# Fitting a nanobody to the surface of a deaminase

The surface this nanobody covers is built from a helix and neighbouring strands, with oily and aromatic side chains bordered by charged ones. It belongs to a CMP/dCMP-type deaminase domain-containing protein.

The target sequence: MTARKTRPSWDEYFIELAQIVKKRSNCLRTAYGALIIKNYRIISTGYNGTPHGIKNCFDGGCERCAKREKGEIKTHEYQESCICIHAEQNAIIQAAYQGSSTKGGTMYSTISPCSSCAKMIINAGIKRFVYEKLHHDEEGIKLLQMAKVEILVK

The starting nanobody: EVQLVESGGGLVQPGGSLRLSCAASGVTEEVVSMGWFRQAPGKGREFVATHLSYDGTDRTNYADSVKGRFTISRDNAGNSVYLQMNSLRAEDTAVYYCLFLTLDFSRGGVFTEYWGQGTQVTVSS

Residues are numbered sequentially along each chain, not by an antibody scheme. All structures and outcomes here come from computation, and no affinity has been measured.

In the starting model, the binder's framework rests on the target's Trp10 and Tyr13, its CDR2 loop lies along the helix from Glu16 to Lys23, and its CDR3 loop reaches across to Arg41, Ile42 and Thr45. Each variant is made from the best design so far and compared with it.

## Phe111 to Trp

The Phe111 to Trp variant, modelled in complex with the target, is seemingly a much weaker binder. The original phenylalanine, in CDR3, nestles among the target's Leu17, Ile20, Val21, Ile42 and Thr45. With tryptophan, the model finds no reliable way to dock the nanobody. A double ring may be too large for this hydrophobic pocket, and the starting design stays.

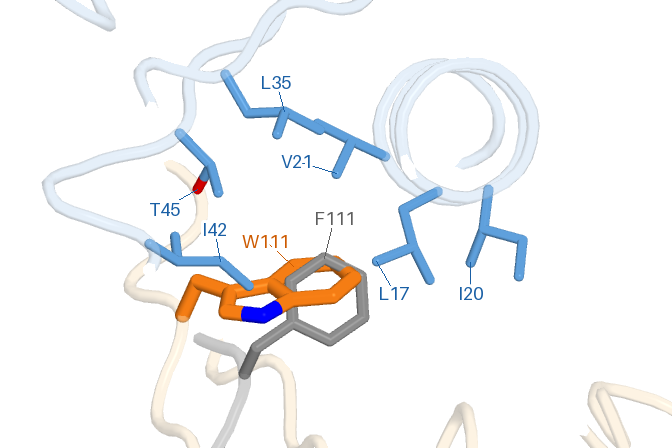
Phe111 to Trp near the target's Leu17, Val21 and Ile42, with the old side chain gray, the new one orange and target residues blue. Each close-up shows one of several predicted models, with close polar atoms joined by dashes; the text counts only contacts that most of the models share.

## Ser33 to Gly and Leu52 to Gln

Here Ser33 to Gly and Leu52 to Gln are examined together. Predicted binding is greatly diminished, and both are dropped. Ser33, in CDR1, hydrogen-bonds to the target's Tyr13, while Leu52, in CDR2, leans on its Glu16 and Ile20. Glycine removes the hydroxyl, and glutamine puts a polar amide beside an oily residue. Either could hurt, but the variant has no dependable pose to inspect.

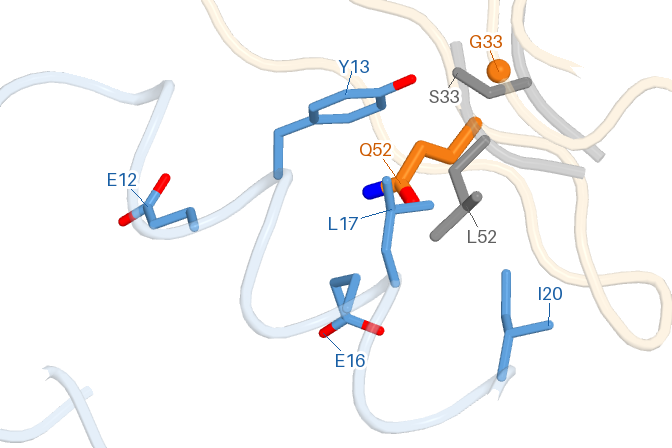
Ser33 to Gly and Leu52 to Gln, with the target's Tyr13, Glu16 and Ile20.

## Ser33 to Phe and Leu99 to Met

Probably, Ser33 to Phe with Leu99 to Met leaves the binder holding the target far less tightly in the prediction. Both positions face the target's Tyr13, although Leu99, in CDR3, only grazes it. Again the model cannot settle on a complex. Replacing a small hydrogen-bonding side chain with a ring could crowd the tyrosine, but methionine's part cannot be separated out. Neither is kept.

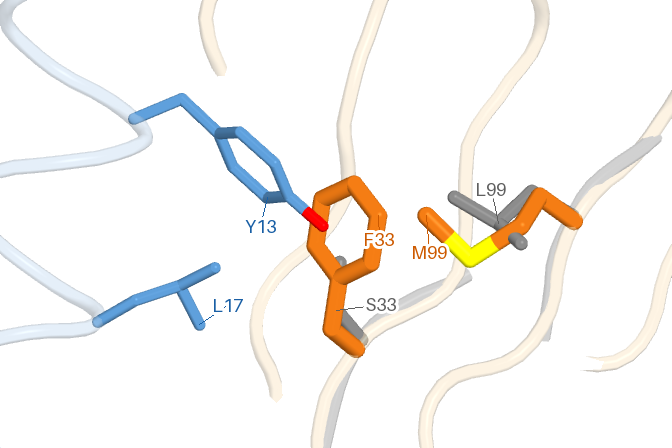
Ser33 to Phe and Leu99 to Met laid onto the earlier design's pose, beside the target's Tyr13 and Leu17.

## Gly109 to Val

The Gly109 to Val variant is seemingly a much stronger binder in the modelled complex. Glycine at this CDR3 position hardly reaches the target's Arg24 and Thr45. Valine sits against the target's Val21, Arg24 and Tyr47, and its backbone hydrogen-bonds to Thr45. The branched side chain likely fills empty space and may also steady the loop. This becomes the best design so far.

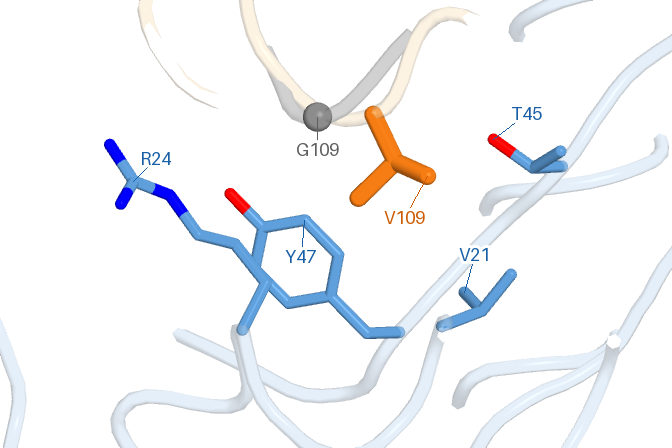
Gly109 to Val among the target's Val21, Arg24, Thr45 and Tyr47.

## Leu52 to Ile, Asp55 to Glu and Val110 to Arg

This variant combines Leu52 to Ile, Asp55 to Glu and Val110 to Arg. Computed binding is enhanced, and all three carry forward. Leu52 by now rests on the target's Tyr13, and isoleucine adds contact with Glu16. Nearby in CDR2, Asp55's salt bridge to the target's Lys23 gives way to a backbone hydrogen bond with the same lysine. Position 110, in CDR3, makes no lasting contact before or after. A closer fit along the helix is plausible, but no single substitution can take the credit.

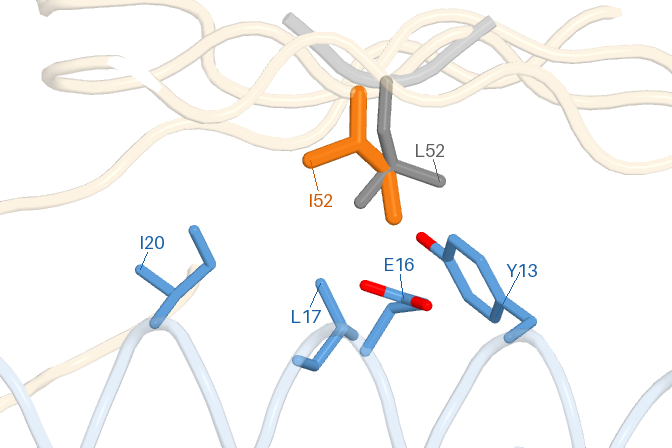
Leu52 to Ile beside the target's Tyr13, Glu16, Leu17 and Ile20.

## Phe111 to Ala

Phe111 to Ala is expected to leave the binder gripping the target less tightly. Alanine retains contact with the target's Ile42 but loses Leu17, Ile20, Val21 and Thr45. The binder's Glu113 also loses its salt bridge to the target's Arg41. New contacts elsewhere apparently cannot make up for an underfilled pocket, so phenylalanine stays.

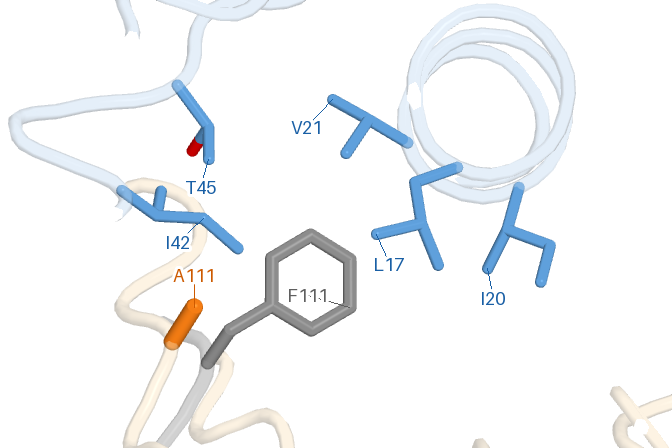
Phe111 to Ala with the target's Leu17, Ile20, Val21, Ile42 and Thr45.

## Glu113 to Asp

Modelled with the target, the Glu113 to Asp variant is seemingly no different as a binder. Glutamate, near the end of CDR3, touches the target's Arg41 and Ile42 and forms a salt bridge with the arginine. The shorter aspartate gives up Ile42 but keeps the bridge, suggesting that charge matters more than reach in this design. The best design so far is unchanged.

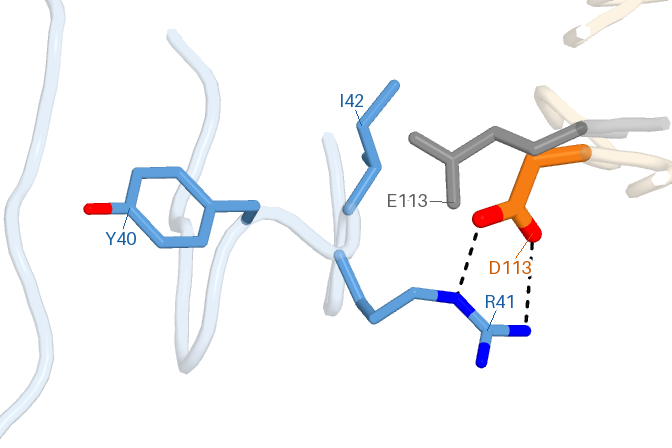
Glu113 to Asp next to the target's Tyr40, Arg41 and Ile42.

## Phe111 to Leu and Glu113 to Asp

Here Phe111 to Leu is paired with Glu113 to Asp. Predicted binding improves, and both are kept. Leucine holds on to the target's Leu17, Ile42 and Thr45 while releasing Ile20 and Val21. Aspartate keeps the Arg41 salt bridge and now hydrogen-bonds to the backbone of Ile42. In the framework, the binder's Phe37 gains the target's Tyr13, and the binder's Arg45 gains Trp10 and Tyr40.

Since aspartate alone made no real difference, leucine is the likelier cause, though the two may cooperate. A medium-sized side chain may fill the pocket while letting the rest of the nanobody settle closer.

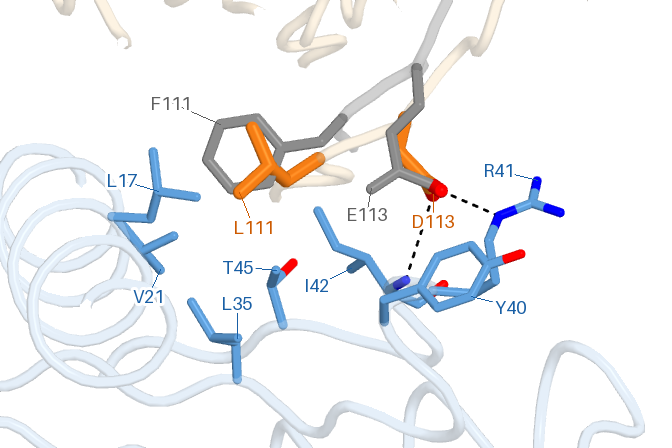
Phe111 to Leu and Glu113 to Asp, with the target's Leu17, Arg41, Ile42 and Thr45.

## Leu101 to Val

Leu101 to Val probably leaves the binder bound more tightly, according to the model. Leucine, in CDR3, touches the target's Tyr13, Leu17 and Ile42, whereas valine touches only Ile42. The contacts do not explain the gain, though a smaller side chain might relieve crowding. Valine joins the best design so far.

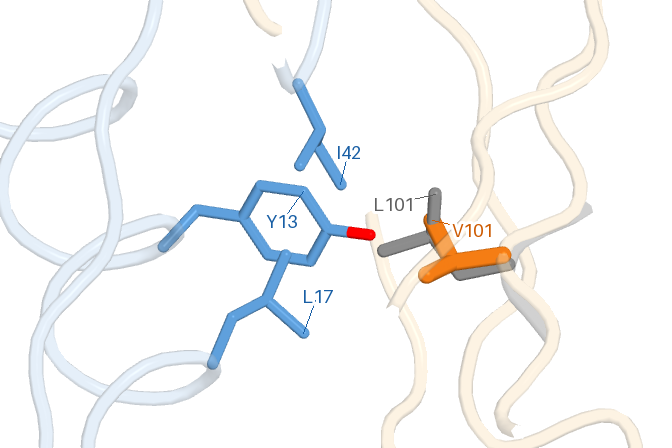
Leu101 to Val near the target's Tyr13, Leu17 and Ile42.

## Ser33 to Trp

The Ser33 to Trp variant is predicted to be a far weaker binder and is set aside. Tryptophan lies against the target's Tyr13 and Leu17, but serine's hydrogen bond to Tyr13 is gone. The binder's Arg45, Phe47 and Thr50 also lose contact with the target's Tyr40, Trp10 and Tyr13, respectively. The ring seems to wedge the surfaces apart. Together with the glycine and phenylalanine variants, this suggests that the site suits a small side chain able to hydrogen-bond.

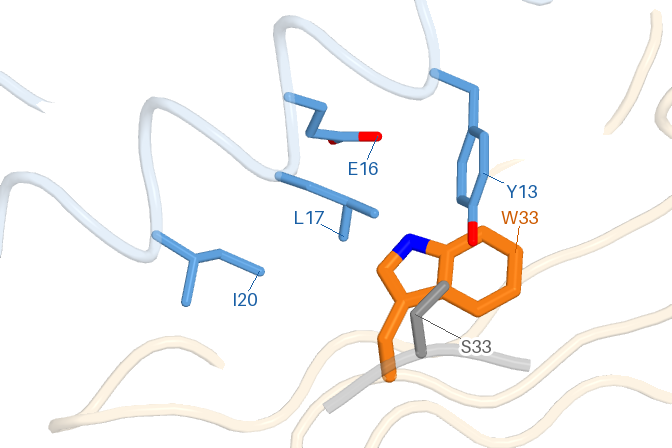
Ser33 to Trp beside the target's Tyr13, Glu16, Leu17 and Ile20.

## Tyr54 to Phe, Val109 to Gly and Asp113 to Phe

Here Tyr54 to Phe, Val109 to Gly and Asp113 to Phe are tested together. Modelled binding is diminished, and none is kept. Position 54, in CDR2, loses its hydroxyl and its hydrogen bond to the target's Arg24. Glycine gives up valine's packing against the target's Arg24 and Tyr47. Phe113 spreads over a broad patch that includes the target's Phe14, Leu17 and Ile37, but cannot form the Arg41 salt bridge. The added hydrophobic contact apparently does not repay the combined losses.

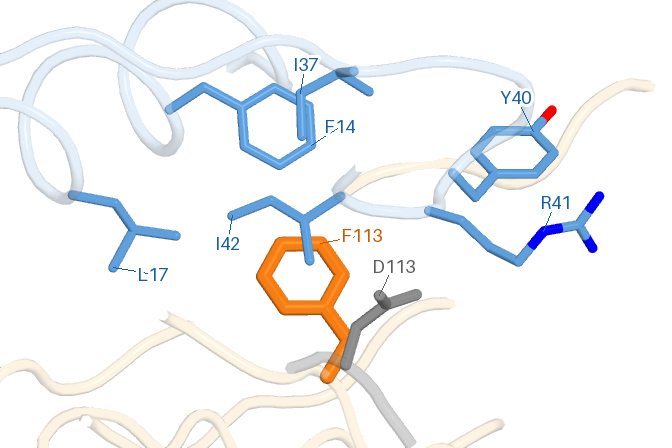
Asp113 to Phe among the target's Phe14, Leu17, Ile37, Tyr40, Arg41 and Ile42.

## Leu103 to Pro, Val109 to Thr and Asp113 to Glu

Together, Leu103 to Pro, Val109 to Thr and Asp113 to Glu are expected to loosen binding greatly, so none carries forward. Leu103, in CDR3, only brushes the target's Ile20, and proline makes no steady contact. Threonine still meets the target's Arg24 and Tyr47 but lacks valine's backbone hydrogen bonds to Thr45 and Gln94. Glutamate preserves the Arg41 salt bridge. Proline might distort the loop, or threonine might be too polar for its spot, but this variant cannot tell the effects apart.

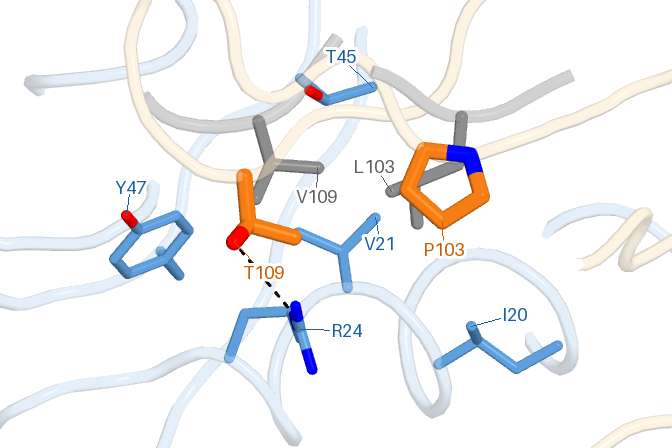
Leu103 to Pro and Val109 to Thr, with the target's Ile20, Arg24, Thr45 and Tyr47.

## Tyr54 to Asp, Glu55 to Lys and Leu99 to Ile

The variant with Tyr54 to Asp, Glu55 to Lys and Leu99 to Ile seems about as strong a binder when modelled. Asp54 trades tyrosine's packing on the target's Lys23 and Arg24 for salt bridges to both. Lys55 loses the bridge that glutamate makes to Arg24 and brings a like charge close to it. Ile99 largely withdraws from the target's Tyr13. Gains and losses may cancel as the acid moves one position along. The best design so far stands.

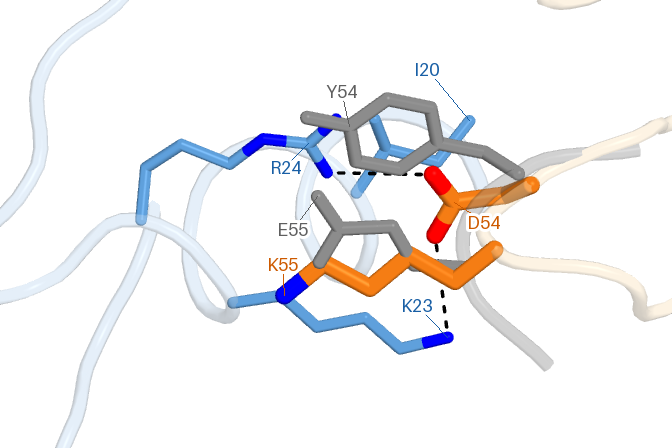
Tyr54 to Asp and Glu55 to Lys facing the target's Ile20, Lys23 and Arg24.

## Glu55 to Asp, Val109 to Gly and Asp113 to Glu

Here Glu55 to Asp, Val109 to Gly and Asp113 to Glu are combined. Predicted binding falls sharply, and all three are discarded. Asp55 pairs with the target's Lys23 instead of Arg24, glycine again gives up the packing on Arg24 and Tyr47, and Glu113 retains the Arg41 bridge. The nanobody also shifts, and its Phe37 leaves the target's Trp10 and Tyr13. Losing valine is a reasonable suspect, given its earlier effect alone, but the other substitutions may contribute.

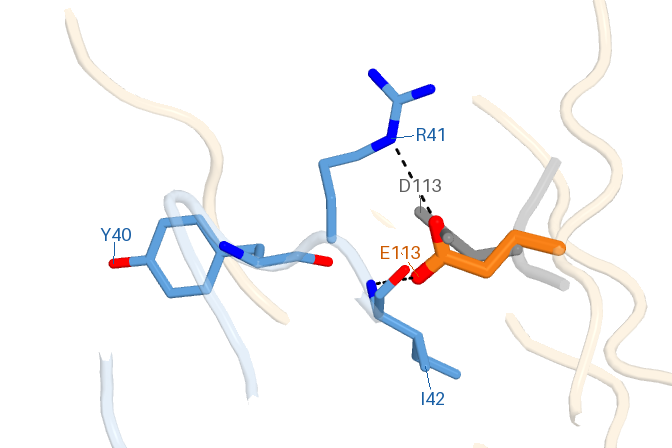
Asp113 to Glu beside the target's Tyr40, Arg41 and Ile42.

## Thr57 to Trp

Thr57 to Trp probably leaves predicted binding about as tight as before. Threonine, in CDR2, touches only the target's Ile20, and tryptophan adds Glu16, Gln19 and Lys23. Meanwhile the binder's Glu55 loses its backbone hydrogen bond to Lys23. There seems to be room for a ring here but little reward for lying across mostly polar residues, so threonine stays.

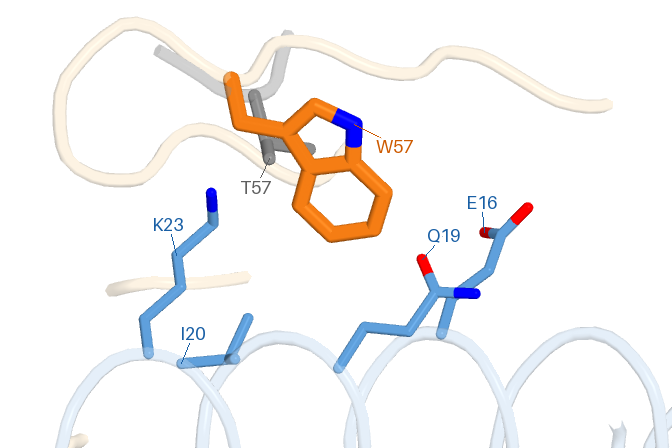
Thr57 to Trp along the target's Glu16, Gln19, Ile20 and Lys23.

## The best design overall

The best design is the one completed by Leu101 to Val. It also carries Leu52 to Ile, Asp55 to Glu, Gly109 to Val, Val110 to Arg, Phe111 to Leu and Glu113 to Asp. Its interface is modelled with confidence, and it is predicted to bind far better than the starting nanobody.

Its sequence: EVQLVESGGGLVQPGGSLRLSCAASGVTEEVVSMGWFRQAPGKGREFVATHISYEGTDRTNYADSVKGRFTISRDNAGNSVYLQMNSLRAEDTAVYYCLFVTLDFSRGVRLTDYWGQGTQVTVSS

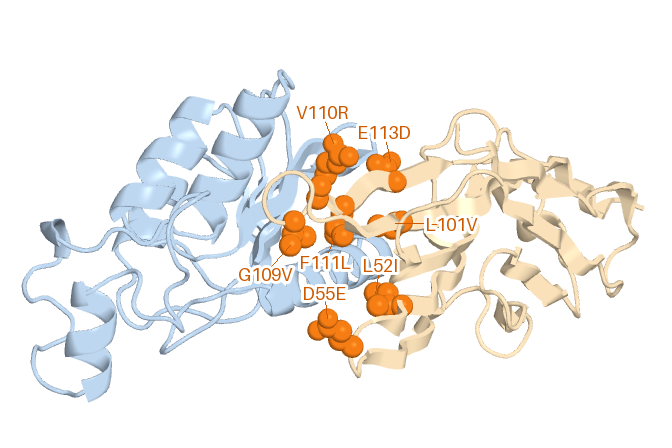
The whole final complex, with the target pale blue, the binder pale orange and side chains that differ from the start shown as orange spheres.

## What this target wants from a binder

The predictions favor modest hydrophobic side chains in CDR3: valine at 109 against the target's Arg24 and Tyr47, valine at 101 on Ile42, and leucine at 111 between Val21, Ile42 and Thr45. Along the helix, the preferred design has serine at 33 hydrogen-bonded to the target's Tyr13, isoleucine at 52, and the framework's Phe37 and Phe47 covering the target's Trp10 and Tyr13.

Around that core, the models favor complementary charges, with an acid at 113 for the target's Arg41, an acid at 54 or 55 for Lys23 and Arg24, and the binder's Arg59, never varied here, for Glu16. They argue against large rings at 33, tryptophan or alanine at 111, and glycine at 109. Touching more of this surface does not by itself improve predicted binding, and side chains sized to the available space fare best.